# Substitutions in a nanobody directed at a Microvirga response regulator

The target is a Microvirga response regulator containing a CheY-like receiver domain and an HTH DNA-binding domain, and its sequence here may cover only part of the protein.

Target sequence: MHRVALHIDDASLLDRIATILADETGIDVLHPVNPDLVITDHLPFSGTAPTILLGDEVNGIEMLKAGASGVLSRHIAAPDLLLALDIVKRGFAILPRSGIGSGQTPSRDDLLTARELDVLKLLAEGASNKLIARRLGISFHTAKFHVASIAAKLDATGRTDAVAQAVRLGLILL

Starting nanobody sequence: DVQLQASGGGSVQAGGSLRLSCVASQNIERFLLTGWYRQVPGSQRERVALIVYGRASYAGSVEGRFTISRDNAKNSIYLQMNNLKPEDSAVYYCRAARGGSYWGQGTQVTVSS

Predicted starting complex, target first:
């Protein structure tokens, strides 16, 4: 019996993942005190247990460096999710090939990804997560994820502080 | 082992209401997922309404018309169905799941024009 915690804020995603896992006899899914594995849709990662992030259009290598054990699509099919759980339980990490990235040359831009810089510019203009999503052609959930990632990378307490830190570091101009 | 007994189906005219009940033989609080599915002959079962982590969710086709609830003291799960349409006609099955699924035997709902 493996204890899996679902730290998923999106209700539709929570329902889908819970439905997939509810049929598995070797998996126990309730708010366990000491989980063997965590599935989440947001940052920051909340514990010491191996963590799978469900996220799209995110840099998988960066998420592994931040402590994830896997990054999977929010639309992952049930068999693939169950396989990924098995892999992560065995102490491996998992990414789709698309999550490995291009291997760009190190620069000042390596603090934030190109997409994160796009999001940061819109944050500095006062854009909401919904407006960011619309302007960049990404889902609301992906926009929210990038805002949280920017704040974590800049050691910021929220979106206003993230903009202030970005200006201090010379990443953007007000 | 958990037994689920579904009831409350019947025939009703369009616009009418029905309330389905599902009684569990054991404490339903222990289940991650409880709820209702429906099936028309020749089709797959489809989700109607679920309670997961104490939160209700609904298929788009029934949202605003159906309400799922749970009474832990009676080990019962209910589906209040209002403003019924002919396309709601189906066999309704209750489900309780945690590390496997238990299904009720089904109760027929027939909505006439």
């Amino acid at each position: 019996m493996h204890r899996v915690a679902l730290h998923i804020d999106d209700a539709s995603l929570l329902d889908r993942i819970a439905t997939i896992l509810a049929d598995e006899t070797g998996i126990d899914v309730l708010h366990p005190v000491n989980p063997d594995l965590v599935i989440t849709d947001h940052l920051p990662f909340s514990g010491t247990a191996p963590t799978i992030l469900l996220g799209d259009e995110v840099n998988g290598i960066e998420m592994l460096k931040a402590g994830a054990s896997g990054v999977l699509s929010r639309h992952i099919a049930a068999p693939d999710l169950l396989l990924a759980l098995d892999i992560v339980k065995r102490g491996f990490a998992i990414l789709p090939r698309s999550g490995i990235g291009s291997g760009q040359t190190p620069s000042r831009d390596d603090l934030l990804t190109a997409r994160e810089l796009d999001v940061l510019k819109l944050l500095a203009e006062g854009a909401s997560n919904k407006l960011i999503a619309r302007r960049l052609g990404i889902s609301f959930h992906t926009a929210k994820f990038h805002v949280a990632s920017i704040a974590a990378k800049l050691d910021a307490t929220g979106r206003t502080d993230a903009v202030a830190q970005a200006v201090r570091l010379g990443l953007i101009l007000l | 082992d958990v037994q689920l007994q579904a009831s409350g189906g019947g025939s009703v005219q369009a616009g009418g209401s029905l309330r389905l009940s599902c009684v569990a033989s054991q404490n339903i609080e222990r289940f991650l997922l409880t709820g209702w599915y429906r099936q028309v002959p020749g089709s797959q079962r489809e989700r109607v309404a679920l309670i997961v982590y104490g939160r209700a969710s609904y298929a788009g086709s029934v949202e605003g018309r159906f309400t799922i609830s749970r009474d832990n003291a009676k080990n019962s799960i209910y589906l209040q169905m209002n403003n019924l349409k002919p396309e709601d006609s189906a066999v309704y099955y209750c489900r309780a799941a945690r590390g496997g699924s238990y299904w009720g035997q089904g109760t027929q709902v027939t909505v006439s024009s």

The site spans a target helix bearing Leu14, Asp15, Ala18, Thr19 and Ala22, the loop containing Asp23, and strand residues Leu6, Asp28 and Val29, with Leu30 and His31 just beyond. It combines hydrophobic surface with acidic side chains, and all three complementarity-determining regions (CDRs) of the nanobody touch it.

All structures and changes in binding are computational predictions, untested by measurement. Each variant is compared with the parent, the best design up to that point. Below, target residues are labelled as such, and all others belong to the nanobody.

## 1. Aspartate at position 100

The variant has aspartate in place of Gly100, a CDR3 residue that forms a backbone-to-backbone hydrogen bond with target Ala22. The predicted effect is negative, and glycine stays. The complex cannot be modelled reliably, but a carboxylate may be unwelcome near target Asp23, or the loop may need glycine's flexibility.

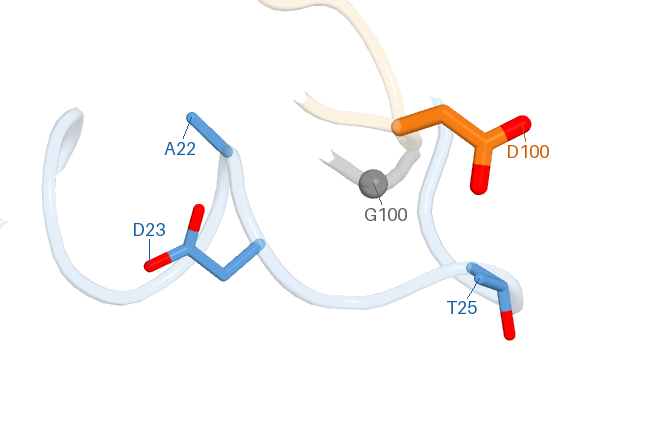
Aspartate (orange) in place of Gly100 (gray), with target Ala22, Asp23 and Thr25 (blue). These views use one predicted model apiece and draw its polar contacts as dashes; only those that persist from model to model count as bonds in the text.

## 2. Valine at position 53

In CDR2, valine is tried in place of Tyr53, which lies against target Leu6, Val29, Leu30 and His31. Computed binding goes down, so the parent stands. The new arrangement is uncertain, though valine may be too short to cover this largely hydrophobic patch.

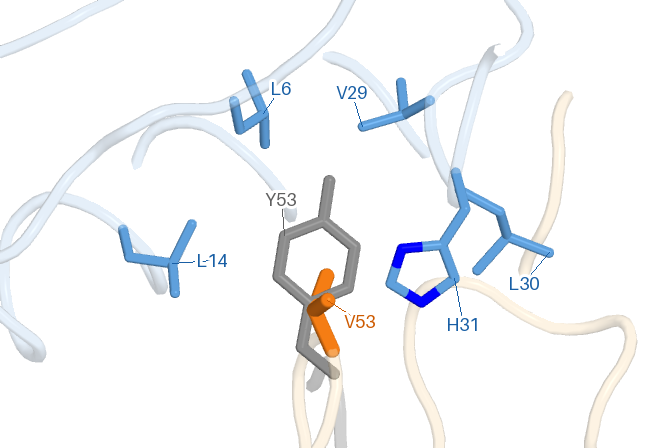
Valine in place of Tyr53, with target Leu6, Val29, Leu30 and His31.

## 3. Threonine at position 57

Threonine in place of Ser57 adds a methyl group to a CDR2 residue that hydrogen-bonds to target Asp15. The substitution is predicted to impair binding and is dropped. No dependable structure emerges. Branching could crowd the site or turn the hydroxyl away from its partner.

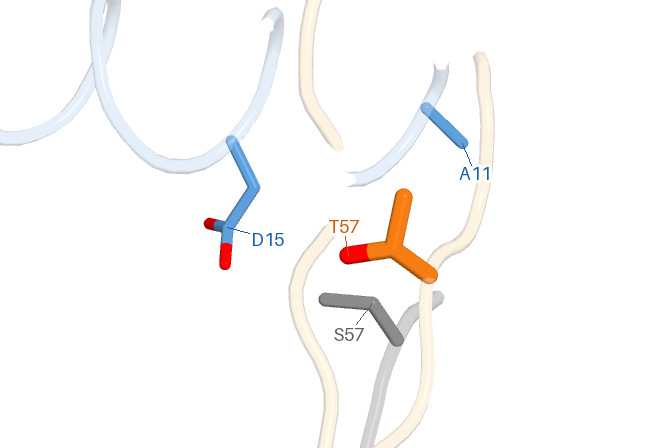
Threonine in place of Ser57, beside target Ala11 and Asp15.

## 4. Aspartate at position 57

Aspartate in place of Ser57 alters the same partner of target Asp15. This is expected to hurt, and serine is retained. Repulsion between neighbouring carboxylates is a plausible cause, although the binding geometry is unresolved.

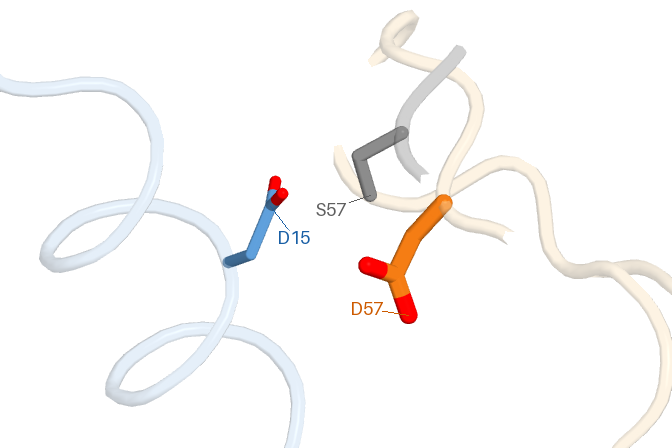
Aspartate in place of Ser57, beside target Asp15.

## 5. Tyrosine at position 95

This variant carries tyrosine in place of Arg95, the CDR3 residue that forms a salt bridge with target Asp23. It is predicted to bind worse and is set aside. Its placement on the target is unclear, but a neutral ring cannot supply the charge pairing, which probably accounts for the loss.

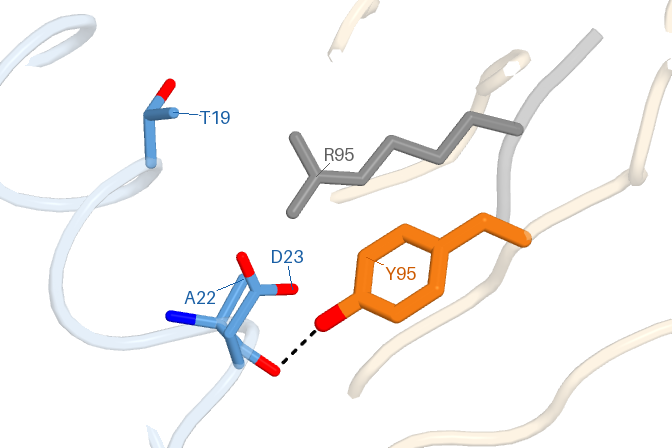
Tyrosine in place of Arg95, with target Thr19, Ala22 and Asp23.

## 6. Phenylalanine at position 32

CDR1 receives phenylalanine in place of Leu32, which rests on target Ala18, Ala22 and Val29. Computed binding goes up, and the variant becomes the parent. Phe32 keeps those contacts and also reaches target Leu30. The small target alanines likely leave room for a broad ring to fill the space between helix and strand.

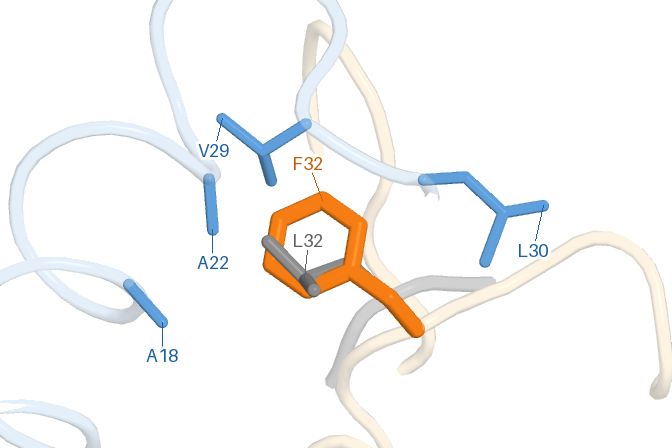
Phenylalanine in place of Leu32, with target Ala18, Ala22, Val29 and Leu30.

## 7. Leucine at position 52

Leucine in place of Val52 lengthens a CDR2 side chain that only grazes target Asp15 and Ala18. The predicted effect is negative, so valine remains. Leu52 settles against target Leu14 and Ala18, but neighbouring Tyr53 loses contact with target Leu6. The extra bulk may shift the loop, costing more than the local packing gains.

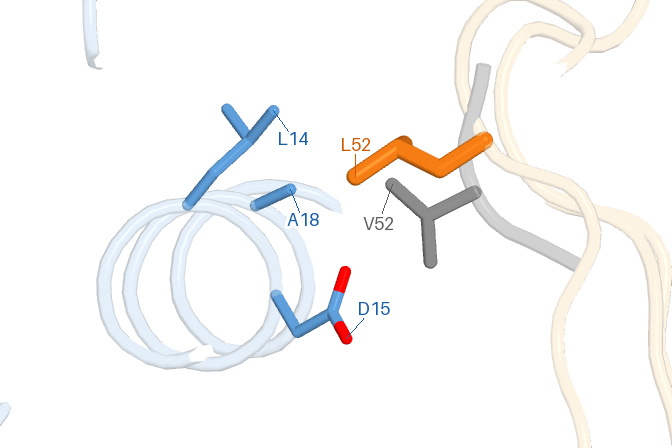
Leucine in place of Val52, with target Leu14, Asp15 and Ala18.

## 8. Phenylalanine at position 33

Here CDR1 has phenylalanine in place of Leu33, which contacts target Thr19. Computed binding goes down sharply, and leucine is kept. The variant has no well-defined position on the target. There may be too little room against the helix for a rigid ring.

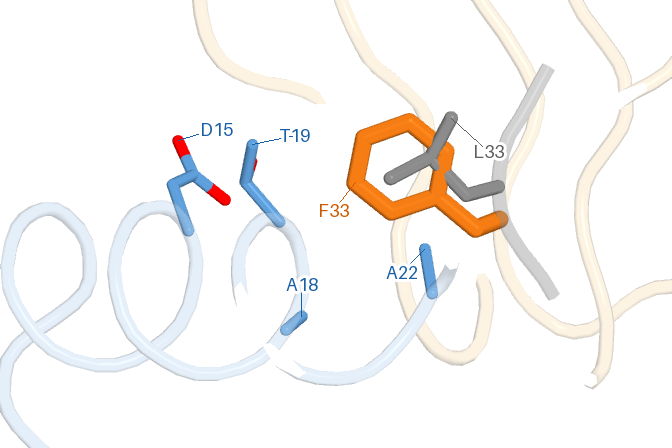
Phenylalanine in place of Leu33, with target Asp15, Ala18, Thr19 and Ala22.

## 9. Leucine at position 53

The substitution is leucine in place of Tyr53, which in this parent touches target Leu6, Leu14, Val29 and His31 and hydrogen-bonds to the backbone of target Val29. It is predicted to improve binding and joins Phe32 in the parent. Leu53 lies against target Leu6 and Leu30, without the hydrogen bond. The contacts alone do not explain the gain, though leucine may fit the aliphatic patch more comfortably.

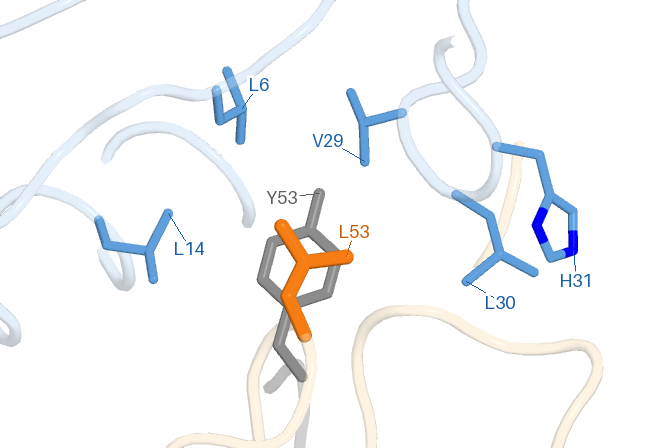
Leucine in place of Tyr53, with target Leu6, Leu14, Val29, Leu30 and His31.

## 10. Leucine at position 32

Leucine in place of Phe32 returns the starting residue to a position where the ring contacts target Ala18, Ala22, Val29 and Leu30. The variant is predicted to bind worse, and Phe32 stays. Leu32 misses target Leu30, and Leu53 loses target Leu6, although Ala97 gains contact with target Ala22. The larger ring thus appears useful with either tyrosine or leucine at position 53.

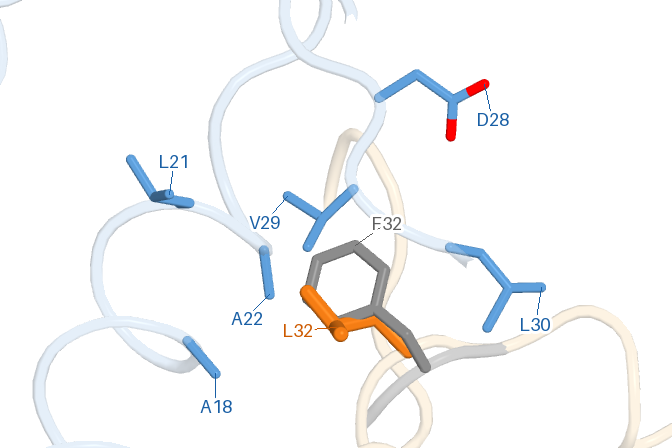
Leucine in place of Phe32, with target Ala18, Ala22, Val29 and Leu30.

## 11. Isoleucine at position 55

CDR2 takes isoleucine in place of Arg55, which brushes target Ile8, Asp9, Asp10, Ala11 and Leu14. Computed binding is essentially unchanged, and the parent keeps arginine. Ile55 meets target Leu14, Val52 gains target Ala18, Leu53 gains target His31, and Ser101 adds a backbone hydrogen bond with target Asp23. These additions bring no evident benefit, perhaps because they are offset by losing a positive charge near acidic target residues.

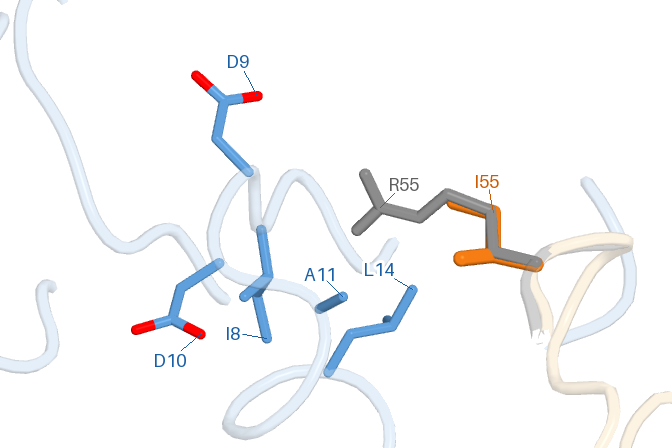
Isoleucine in place of Arg55, with target Ile8, Asp9, Asp10, Ala11 and Leu14.

## 12. Tyrosine at position 57

Tyrosine in place of Ser57 offers an aromatic hydroxyl where serine hydrogen-bonds to target Asp15. The predicted effect is strongly negative, and the parent is unchanged. No trustworthy model of the complex results. Together with threonine and aspartate, this suggests a position with room only for a small, neutral side chain.

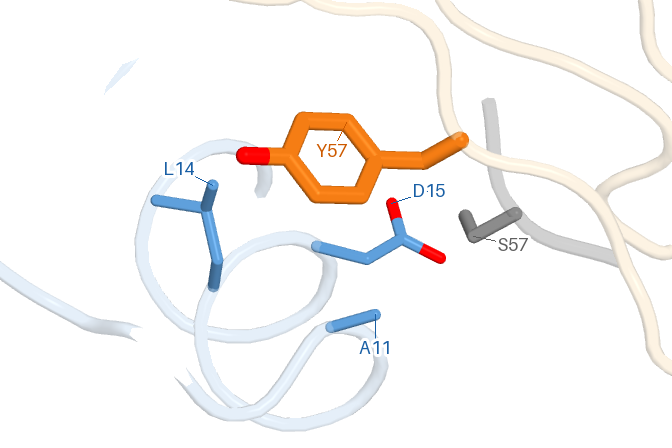
Tyrosine in place of Ser57, with target Ala11, Leu14 and Asp15.

## 13. Lysine at position 98

In CDR3, lysine stands in place of Arg98, which forms a salt bridge with target Asp28 and leans on target Leu30. The substitution is expected to hurt and is not adopted. Lys98 retains the packing but loses the salt bridge. Charge alone seems insufficient, and the reach and shape of arginine's guanidinium group probably matter.

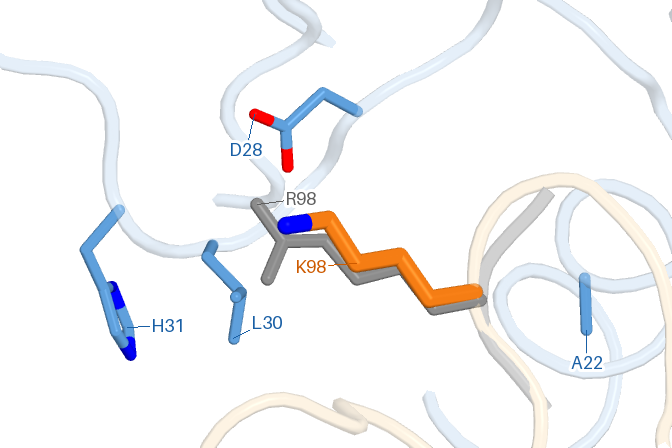
Lysine in place of Arg98, with target Asp28, Leu30 and His31.

## 14. Lysine at position 53

The variant has lysine in place of Leu53, which contacts target Leu6 and Leu30. It is predicted to bind much worse, so leucine remains. Its contacts cannot be assigned with confidence, but burying a charged amine among leucines would likely be costly.

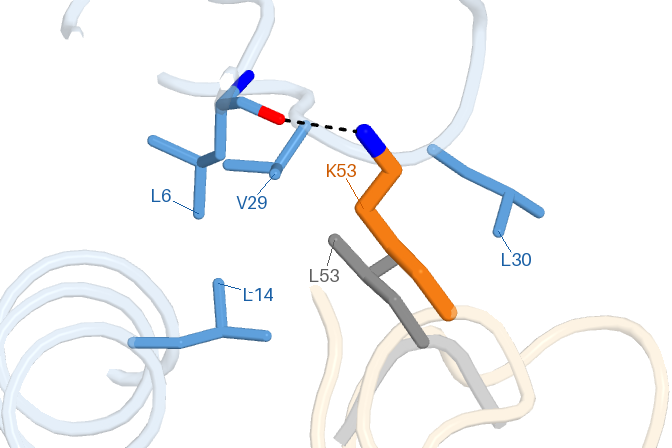
Lysine in place of Leu53, with target Leu6, Leu14, Val29 and Leu30.

## 15. Arginine at position 99

Arginine in place of Gly99 adds a side chain to a CDR3 residue whose backbone hydrogen-bonds to that of target Ala22. Computed binding goes up markedly, and Arg99 enters the parent. It preserves that bond, lies along target Met1, Thr25 and Asp28, and hydrogen-bonds to the backbone of target Thr25.

Elsewhere, Leu33 and Val52 gain target Ala18 and Leu53 gains target His31, while Phe32 loses target Leu30. The benefit probably comes from extending the interface over the target loop, with a positive charge suited to its acidic surroundings.

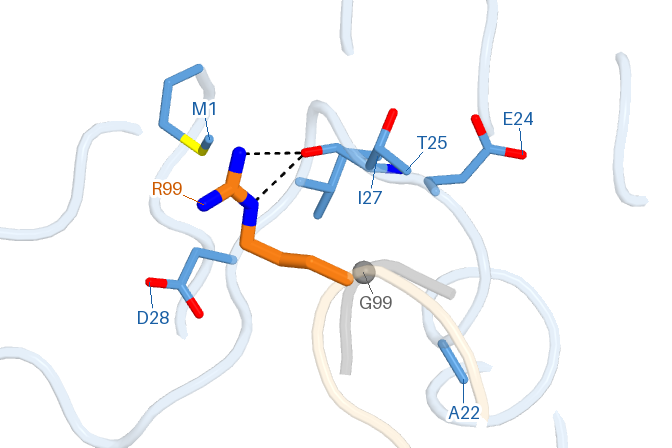
Arginine in place of Gly99, with target Met1, Ala22, Glu24, Thr25 and Asp28.

## 16. Leucine at position 97

Leucine in place of Ala97 enlarges a CDR3 residue in marginal contact with target Ala22. This is predicted to impair binding severely, and alanine is retained. The bound arrangement is uncertain. Leucine may push CDR3 away from the helix and disturb the nearby backbone hydrogen bonds, since light contact need not mean spare room.

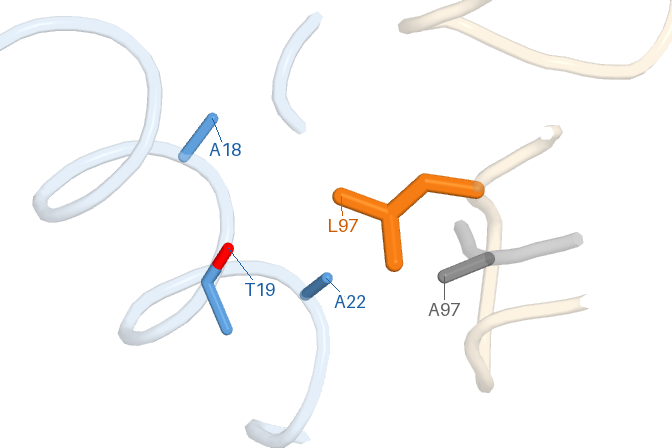
Leucine in place of Ala97, with target Ala18, Thr19 and Ala22.

## 17. Valine at position 32

Valine is tried in place of Phe32, which now touches target Ala18, Ala22 and Val29. Computed binding goes down, and phenylalanine stays. Val32 contacts target Ala22, Val29 and Leu30, and Arg55 gains target Ala11. However, positions 32 and 33 both lose target Ala18, and target Asp15 loses its salt bridge with framework Arg47 and its packing with Leu50. As with leucine, the smaller side chain may seat the nanobody less well, and reaching target Leu30 is apparently not enough.

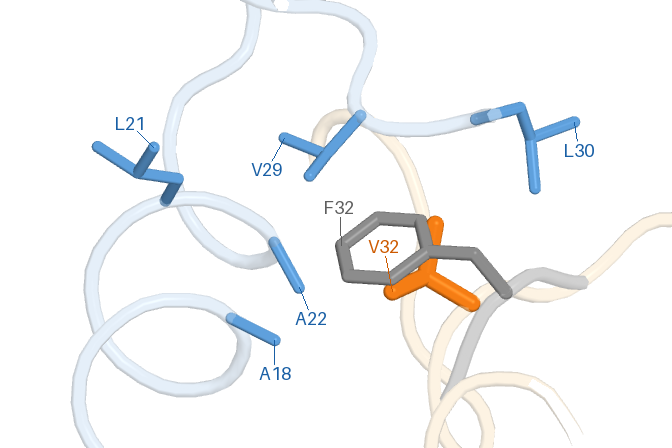
Valine in place of Phe32, with target Ala18, Ala22, Val29 and Leu30.

## 18. Serine at position 53

The substitution is serine in place of Leu53, which rests against target Leu6, Leu30 and His31. The predicted effect is negative, and leucine is kept. Ser53 makes only glancing contact with target His31 and is probably too short and polar for this patch.

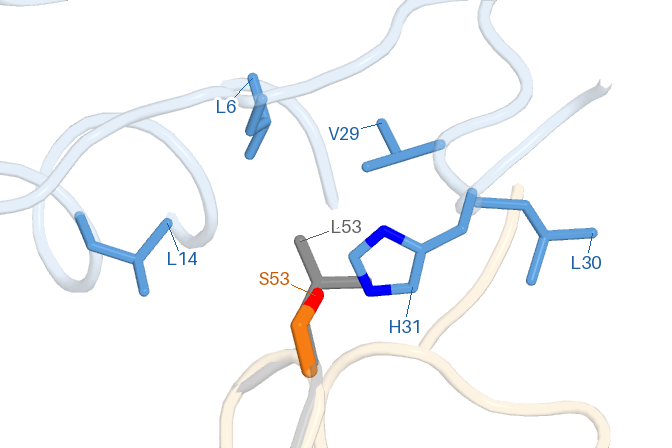
Serine in place of Leu53, with target Leu6, Leu30 and His31.

## Final design and the target's preferences

The best design carries phenylalanine in place of Leu32, leucine in place of Tyr53 and arginine in place of Gly99. It is predicted to bind far better than the starting nanobody, and its interface is modelled with confidence.

Final nanobody sequence: DVQLQASGGGSVQAGGSLRLSCVASQNIERFFLTGWYRQVPGSQRERVALIVLGRASYAGSVEGRFTISRDNAKNSIYLQMNNLKPEDSAVYYCRAARRGSYWGQGTQVTVSS

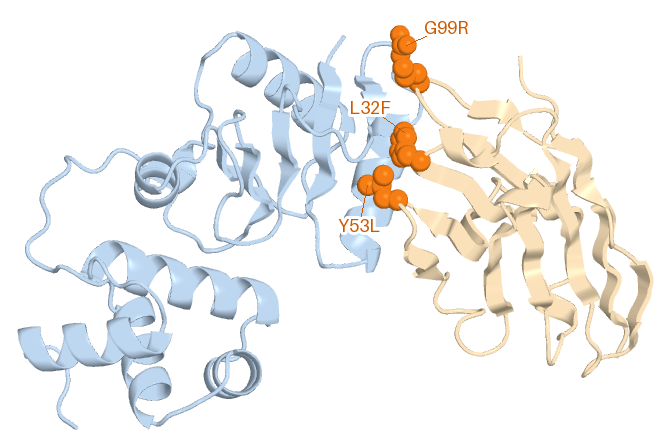
The final complex, with the target pale blue, the nanobody pale orange and the substituted side chains as orange spheres.

The predictions favor closely fitted hydrophobic side chains across the target helix and strands. Phenylalanine suits position 32, over target Ala18, Ala22 and Val29, better than leucine or valine does. At position 53, facing target Leu6 and Leu30, leucine is preferred to the aromatic, shorter, polar and charged alternatives tried. Leu33 and Val52 cover the helix and fare better than their larger replacements.

Around this core, the predictions favor partners for the target's acidic residues: Arg47 and Ser57 for target Asp15, Arg95 and Ser101 for target Asp23, and Arg98 for target Asp28. Arg99 extends over the target loop and, with Gly100, holds the backbone of target Ala22. Position 55 accepts arginine or isoleucine. Changes expected to hurt, and so best avoided, include added bulk at positions 33, 52, 57 and 97, aspartate at 57 or 100, lysine at 53, and loss of the arginine salt bridges at 95 and 98.